Side-chain edits in a nanobody against UPF0102 protein SAMN04488071_0292

Our target was the UPF0102 protein SAMN04488071_0292, from Alphaproteobacteria: MTGARQQAEARGRKAEAFAAWFLRLKGYSILEERYRSPYGEIDLVARKGKLIAFVEVKSRKTDRDARESVTFRQRSRIEKAALDWLARHKEMNASVRFDVIAIVPGGLPSHIKDAWRPEG

Our starting nanobody, numbered sequentially along its chain, was: EVQLVESGGGVVQPGGSLRLSCAASGFTLGRYVMYWYRQAAGIERELIAYISSGGDTNYVDSVKGRFTISRDNSENTMYLQMNSLRAEDTGLYYCARPYFVYLPRRNTYKVSYHWGQGTLVTVSS

Here is the predicted structure of the unmutated complex.
């Protein structure tokens, strides 16, 4: 039997892969998986047209639970990592959005667009 | 209130050096990604270098190897050391802190900037 930590890590990787697959079906291109920056990690970076979406993947039963699970501190880290990504890829003029994908066991992912507002 | 003040610009001959400073107030500079931009006459501002909060630096090809961005967190100040200056480096140099601005009609965000007033660098023989 593997430990709870190994199972949680494996579930996290599967959830992110599933979210990436789901986004591709919705017409997004996946630009990054697990983008690392000095500020933290972004689960997925996706593009649709001129839009760049920075996506956090959460395993929760409802959209509200998934949205609420992204703390203020985590939001701040993701926002700073997004600015780093945009600078590195010369995308500072892009339209940007911060999304959550909620993974429900046995169901389709829920794509929560504009899950938080960095400036309210 | 976020404020950025650039200094250290001047007139220098080709091949010379200058060190620009960007003094920040109203925020802790070392906690943010910070940019150097420049603007030649009649041209839009161009990004030339940035430093992440973790200290990682990045440069556009035209200045790579000649310019070095650094910071001193105890002075809340960022620097741009410019060596081997060329005529095409002439322009107004700005430091900047990017941030996100909500666009209600599109329900998306754009990057905007807190800018300083700039410091002029003239490379002239």
């Amino acid at each position: 039997m593997t430990g709870a930590r190994q199972q949680a890590e494996a579930r996290g990787r599967k959830a992110e892969a599933f979210a990436a697959w789901f986004l591709r079906l919705k017409g997004y291109s996946i630009l990054e998986e697990r983008y690392r920056s000095p500020y933290g990690e972004i689960d997925l970076v996706a593009r649709k047209g001129k839009l760049i979406a920075f996506v956090e993947v959460k395993s929760r039963k409802t959209d509200r639970d998934a949205r609420e699970s992204v703390t203020f501190r985590q939001r701040s880290r993701i926002e700073k990592a997004a600015l780093d990504w945009l600078a590195r890829h010369k995308e500072m003029n892009a339209s940007v959005r911060f999304d959550v994908i909620a993974i429900v066991p046995g169901g389709l992912p829920s794509h929560i667009k504009d899950a938080w507002r960095p400036e309210g | 209130e976020v404020q950025l003040v650039e200094s250290g610009g001047g007139v220098v001959q080709p091949g010379g050096s200058l060190r620009l400073s960007c003094a920040a107030s109203g925020f802790t500079l070392g906690r943010y990604v910070m940019y150097w931009y420049r603007q030649a006459a009649g041209i839009e501002r161009e990004l030339i270098a940035y430093i992440s909060s973790g200290g990682d630096t990045n440069y556009v090809d035209s200045v790579k190897g000649r310019f070095t961005i650094s910071r001193d967190n105890s002075e809340n100040t960022m620097y741009l050391q410019m060596n081997s200056l060329r005529a095409e480096d002439t322009g107004l140099y700005y430091c900047a802190r990017p941030y996100f601005v909500y666009l209600p009609r599109r329900n998306t965000y754009k990057v905007s900037y807190h800018w300083g007033q700039g410091t002029l660098v003239t490379v002239s023989s």

Every structure and every verdict on binding here came from a computed prediction, and none was measured.

Round one made the edit S53R in the binder's CDR2. As long as it was included, the binder was predicted to track the starting design closely. S53 had rested against the target's Y39 and made a backbone hydrogen bond to it, whereas the arginine found no lasting partner. Those contacts were apparently dispensable, and the starting design remained the current lead.

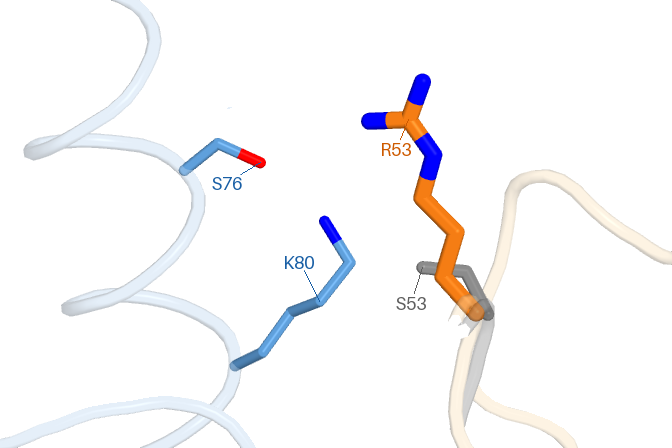
S53R near target S76 and K80, with the old binder laid onto the new pose, the old side chain gray, the new one orange and target residues blue. Only one of the repeated predictions is pictured each time, with dashes for its possible hydrogen bonds; only those that persist from model to model count as bonds in the text.

In round two, the predicted outcome of D56L, also in CDR2, was essentially no change in binding. The aspartate's salt bridge to target R88 gave way to a leucine contact with target P38, and the binder's Y50 lost touch with R88 too. A new nonpolar contact may have offset the lost charge pair. The edit was not kept.

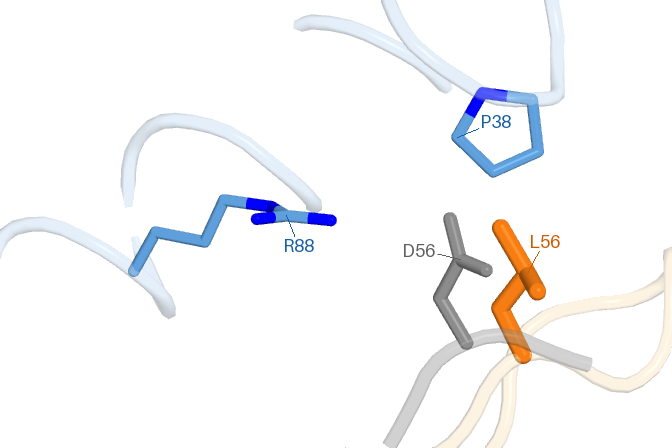
D56L with target residues P38 and R88.

For round three, consider S52T in CDR2 together with V111L in CDR3, a pair that improved predicted binding. Position 52 moved its contact from target Y39 to target R88. At 111, valine had touched the target's L83 and M92; the longer leucine kept M92, reached L86 in place of L83, and formed a hydrogen bond between its own backbone and that of target A94. A better fit to this nonpolar patch is plausible, but we cannot divide the credit from this round. Both edits went into the current lead.

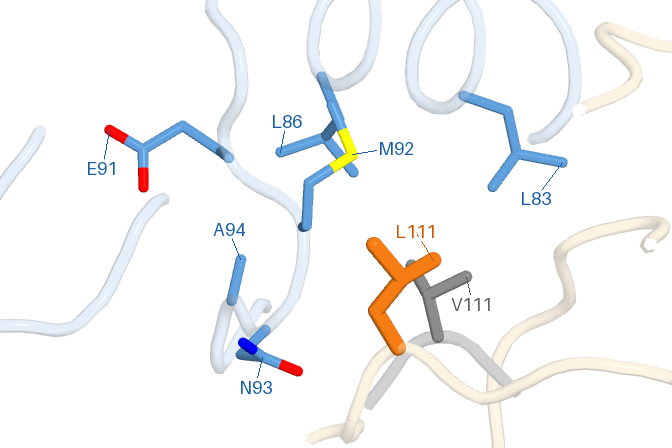
V111L among target residues including L83, L86, M92 and A94.

Round four brought F100M in CDR3, and the prediction was a large loss of affinity. Phenylalanine had nestled among L83 and L86 on a target helix and V96 and F98 on a target strand. Methionine held most of these, losing L86 and picking up target P118. So modest a change in partners suggests that shape mattered, with a flexible chain filling the space less well than a flat ring. F100 stayed.

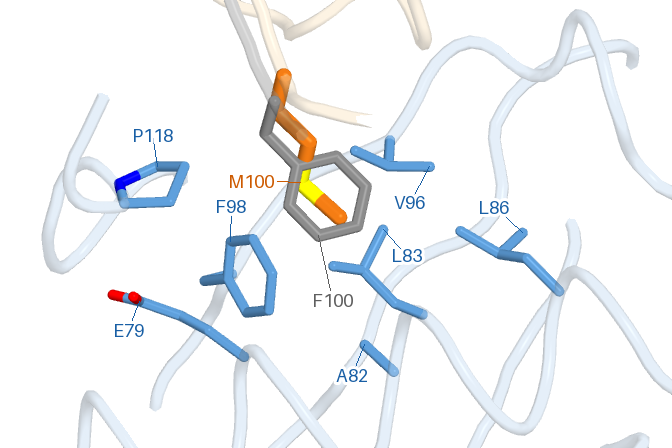
F100M with surrounding target residues, including L83, L86, V96, F98 and P118.

Now, when it came to Y35W in CDR1 and K110Y in CDR3, in round five, predicted binding got worse. Y35 had lain against the target's A87 and M92, and tryptophan exchanged M92 for L83. Position 110 only grazed the target around A94, before and after. The binder's CDR2 contacts also rearranged: Y50 left target A87 for Y39 and D84, and binder D56 lost its salt bridge to target R88. The bulkier ring may have disturbed its neighbours, though neither edit was tested alone. Both were dropped.

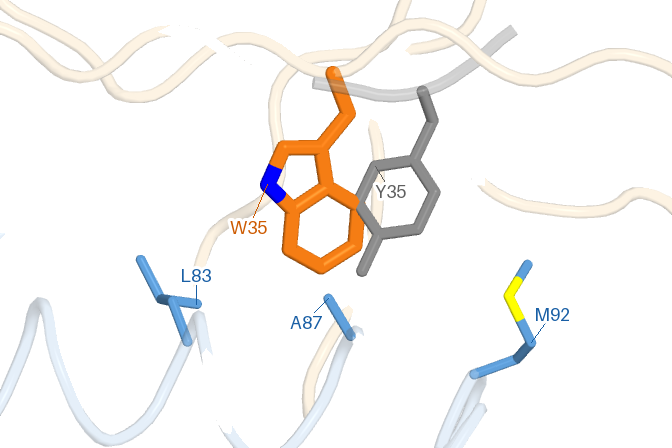
Y35W with target residues L83, A87 and M92.

With F100Y installed in round six, the design proved an inferior binder in the prediction. Tyrosine gained a hydrogen bond to the backbone of target E79 and a contact with target P118 but, like methionine, lost target L86. The binder's L111 also lost its backbone bond to target A94. Keeping the ring seemed to limit the damage, although the added hydroxyl may have altered how it sat. The current lead was unchanged.

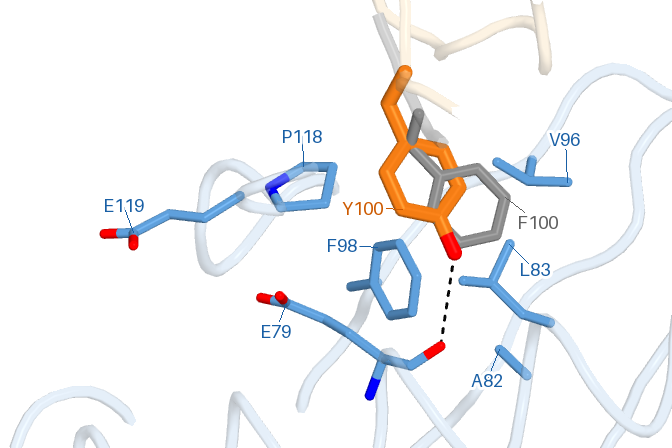
F100Y with target residues including E79, L83, V96, F98 and P118.

Round seven made the edit N107H in CDR3. As long as it was included, the binder was expected to outbind the current lead. Asparagine had only brushed the target's R97 and D114, and histidine was similarly peripheral, adding a faint contact with R117. Nearby, binder Y102 settled against target D114, while binder T108 came away from target L51. The benefit may have been indirect, since the histidine's own contacts hardly explain it. N107H was carried forward.

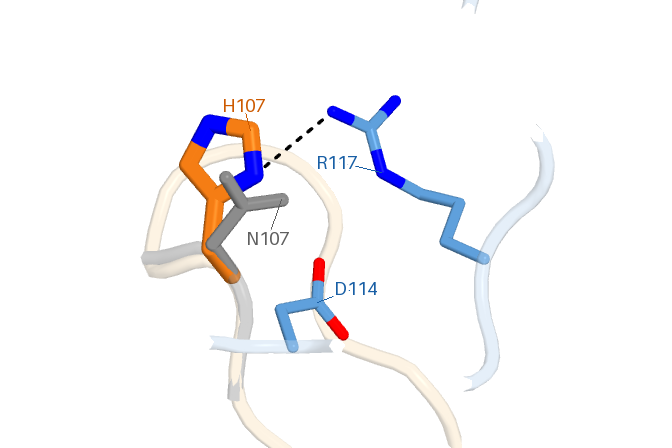
N107H with target residues D114 and R117.

In round eight, the computed outcome of F100N for engagement of the target was a large loss. In the current lead, phenylalanine touched the target's E79, A82, L83, L86, V96 and F98. With asparagine, the pose was too uncertain for us to read contacts from it. A small polar amide would be a poor substitute for a ring in such greasy surroundings, and the edit was discarded.

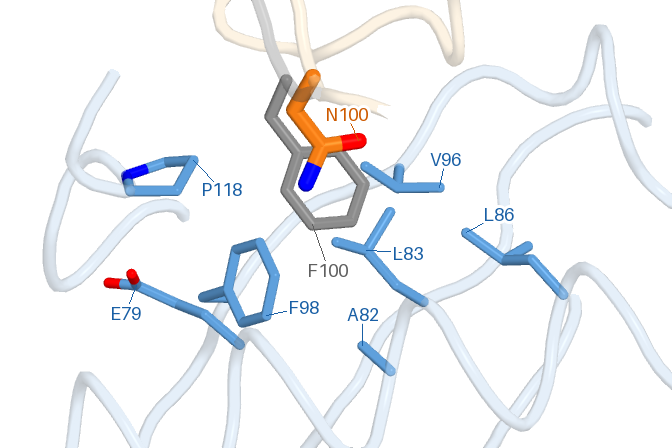
F100N with target residues including A82, L83, L86, V96 and F98.

For round nine, consider P98Y in CDR3, which worsened modelled binding. Proline had sat against target L83. Tyrosine reached target M92 as well, but the binder shifted: its V33 lost target L83, and its Y35 left the target's A87 and M92 for K80, L83 and the backbone of G120. The larger side chain probably could not fit without displacing its neighbours. Proline was retained.

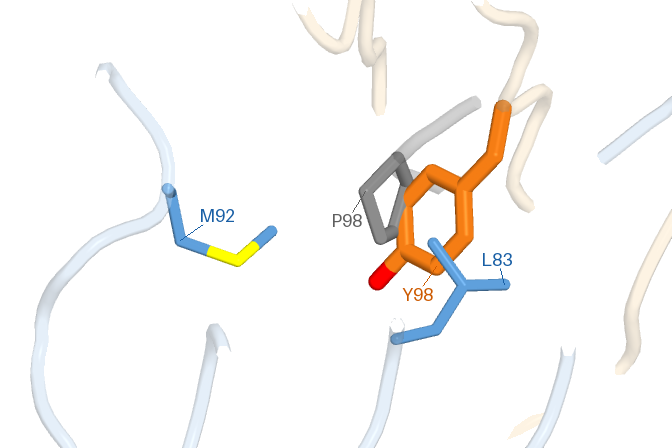
P98Y with target residues L83 and M92.

Round ten brought Y102R in CDR3, and the prediction was a loss of affinity. Tyrosine had leaned on the target's D114 and R117 and hydrogen-bonded to both. Arginine instead placed a positive charge beside R117. The pose moved, and the binder's S53 lost its hydrogen bonds to target D84. In this setting, repulsion without a compensating partner may have been the cost. The edit was set aside.

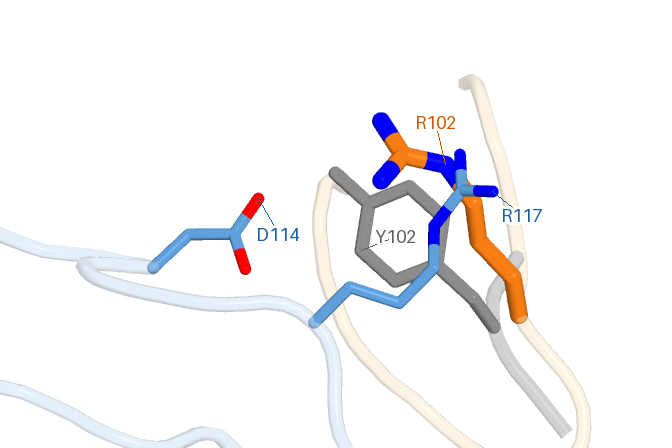
Y102R with target residues D114 and R117.

Now, when it came to D56W in round eleven, computed binding to the target got worse. Aspartate had lain against target R88 and formed a salt bridge with it; tryptophan made no consistent contact, and binder S53 again lost its bonds to target D84. Remember that leucine had been tolerated here in the starting design. The broken salt bridge may therefore have mattered less than adding bulk with no replacement contact. D56 stayed.

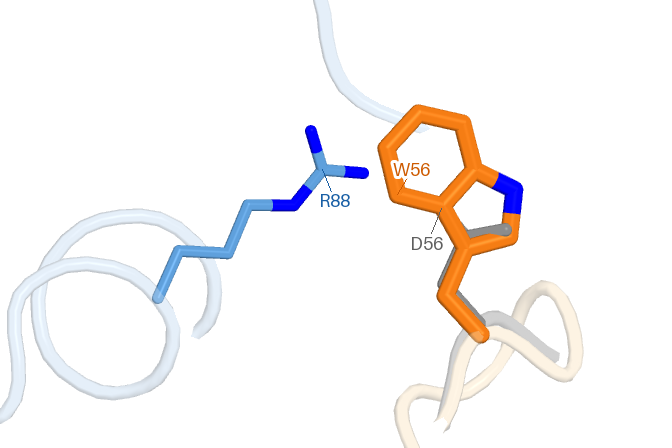
D56W with target residue R88.

With Y50G installed in CDR2 for round twelve, the design was modelled as an inferior binder. Tyrosine had covered A87 on the target helix, and glycine, having no side chain, made no stable contact. The simplest reading is that the ring supplied useful packing, though glycine may also have loosened the binder locally. The current lead kept its tyrosine.

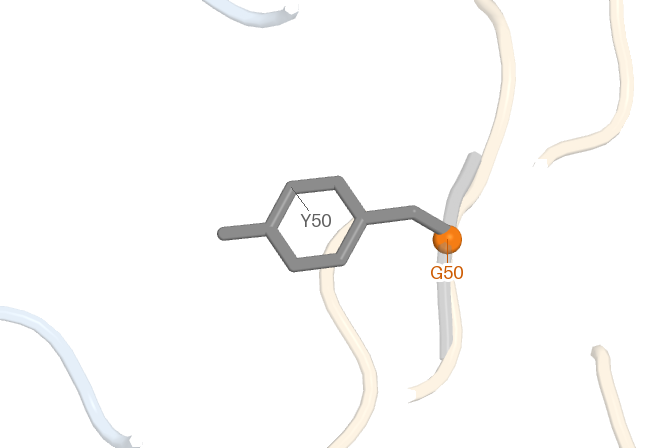
Y50G, with the old binder laid onto the new pose and no target residue near enough to draw.

Round thirteen made the edit Y102Q. As long as it was included, the binder was predicted to underperform the current lead. Glutamine merely skimmed target R117, where tyrosine had offered packing and hydrogen bonds to both R117 and D114. The binder's Y109 gained a hydrogen bond to target D114 but lost contact with target F98. A neutral polar group alone seemed insufficient at 102, and the edit was not kept.

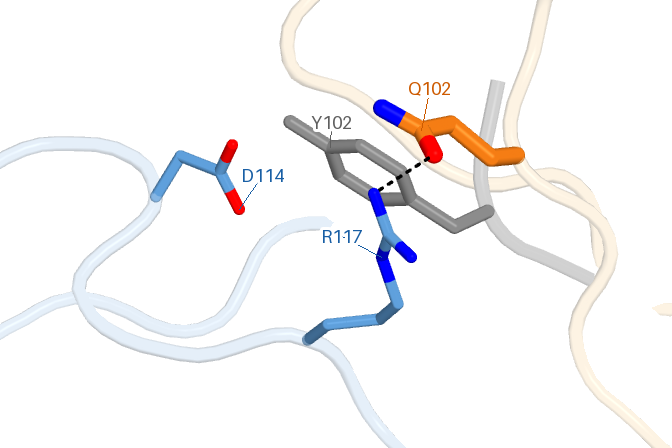
Y102Q with target residues D114 and R117.

In round fourteen, the predicted outcome of Y50D was a large loss of binding. The ring's contact with target A87 disappeared, and aspartate, although it hydrogen-bonded to target Y39, sat close to the target's negatively charged D84. Among other rearrangements, binder S53 lost its bonds to D84. This was a heavier setback than glycine, which suggests that repulsion added to the cost of removing the ring. The current lead stood.

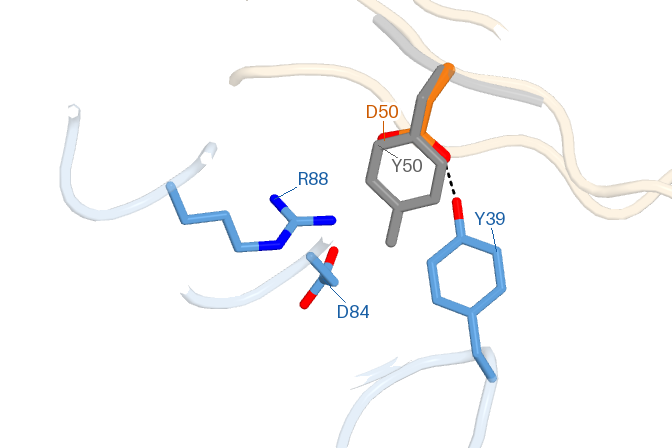
Y50D near target Y39, D84 and R88, with the old binder laid onto the new pose.

For round fifteen, consider R31E in CDR1, which improved predicted binding. Arginine had held its positive charge near the target's K80. Glutamate formed a salt bridge with that lysine and rested against both it and target Y39. Binder Y32 also gained contact with target L83, and binder N58 a hydrogen bond to target K90, while binder Y113 lost one to the backbone of target M92. Turning repulsion into attraction is the likely explanation. R31E joined the current lead.

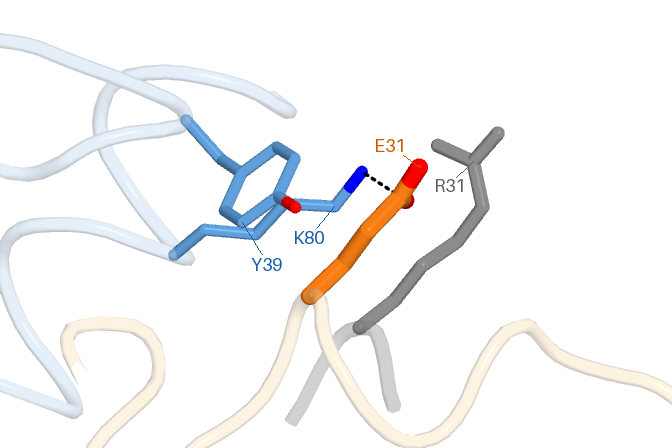
R31E with target residues Y39 and K80.

Round sixteen brought E31D together with L111V, and the prediction was about the same affinity. Aspartate preserved the salt bridge to target K80 and added hydrogen bonds to target Y39. Valine touched target L83 instead of L86 and M92, and the binder's Y50 and N58 lost their hydrogen bonds to the target's A87 and K90. Either acid seemed able to serve at 31, although a gain from one edit could have hidden a loss from the other. Neither was adopted.

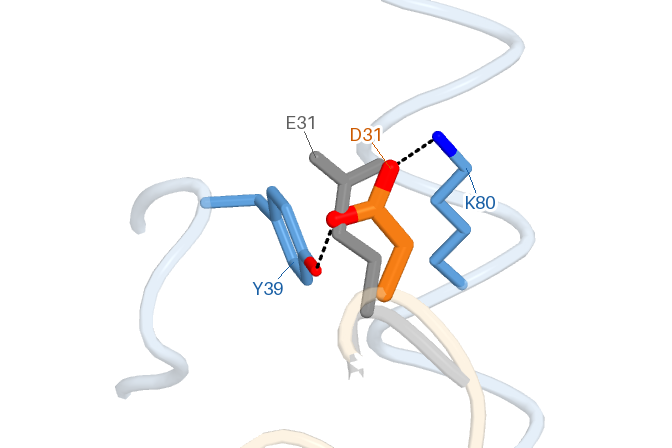
E31D with target residues Y39 and K80.

Now, when it came to Y50F in round seventeen, modelled binding stayed about where it was. Removing the hydroxyl removed a hydrogen bond to the backbone of target A87, and binder N58 lost its bond to target K90. Yet the ring still covered A87 and now touched target R88. Set beside glycine and aspartate, this suggests that the ring mattered more than its hydroxyl. Y50 remained.

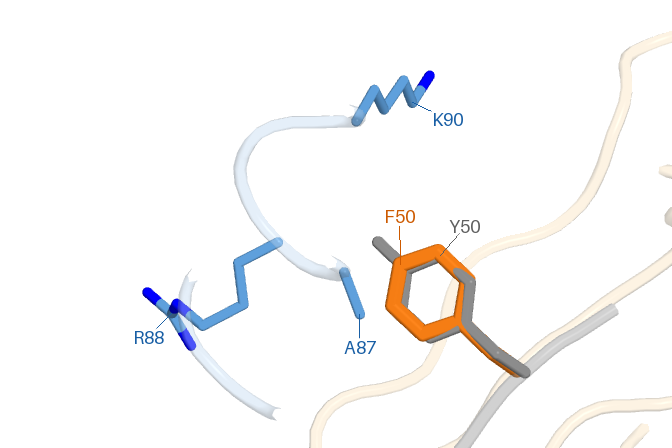
Y50F with target residues A87, R88 and K90.

With Y102R installed in round eighteen, this time alongside E31, the design was predicted to be a roughly equivalent binder. Tyrosine had touched the target's D114 and R117 and hydrogen-bonded to D114. Arginine again lay near the like charge of R117, but now also rested against it and formed a salt bridge with D114. Binder Y109 lost its packing against the target's V96 and F98, while other CDR3 contacts appeared. The salt bridge, absent in round ten, may have balanced the repulsion, so the same edit can fare differently in another background. It was not carried forward.

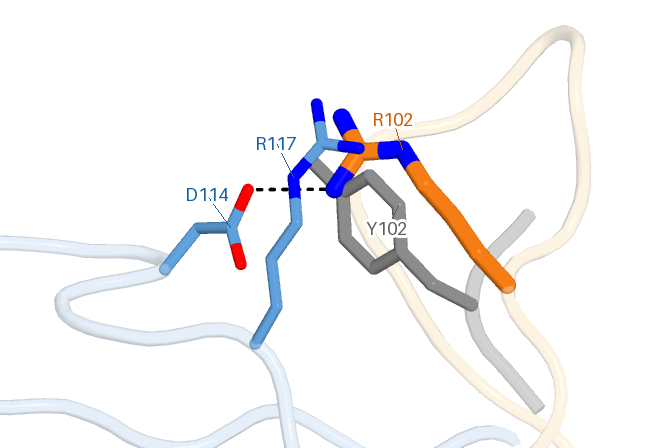
Y102R beside the target's D114 and R117.

The best design overall was the one from round fifteen, carrying R31E, S52T, N107H and V111L. It was predicted to bind far better than the start, with a confidently modelled interface.

Its sequence was: EVQLVESGGGVVQPGGSLRLSCAASGFTLGEYVMYWYRQAAGIERELIAYITSGGDTNYVDSVKGRFTISRDNSENTMYLQMNSLRAEDTGLYYCARPYFVYLPRRHTYKLSYHWGQGTLVTVSS

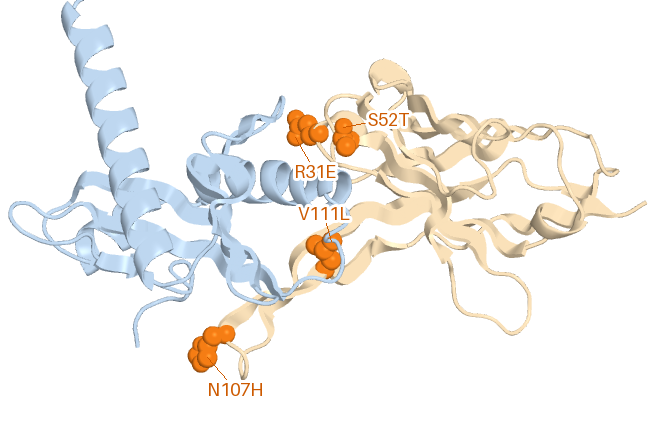
The whole final complex, with the target pale blue, the binder pale orange and the side chains that differ from the start as orange spheres.

So what did this target want from a binder? Above all, the predictions favored phenylalanine at binder position 100, set among the target's A82, L83, L86, V96 and F98. Around it, the binder's Y32, V33 and compact P98 covered target L83, binder Y35 and L111 met target M92, and binder Y109 paired backbones with target V96. Leucine at 111 was favored together with threonine at 52, without separate proof for either, and histidine was favored at 107 for reasons the contacts left unclear.

Beyond that nonpolar centre, the predictions favored an acid at binder position 31 facing target K80, and an aromatic ring, tyrosine or phenylalanine, at 50 over target A87. Aspartate at 56 suited target R88, though leucine was tolerated. Tyrosine was the dependable choice at 102 beside the target's D114 and R117, where glutamine fell short and arginine kept pace only when it paired with D114. The predictions argued against replacing F100, removing the ring at 50, putting bulky aromatics at 56, 98 and possibly 35, and leaving an uncompensated like charge beside the target's K80, D84 or R117.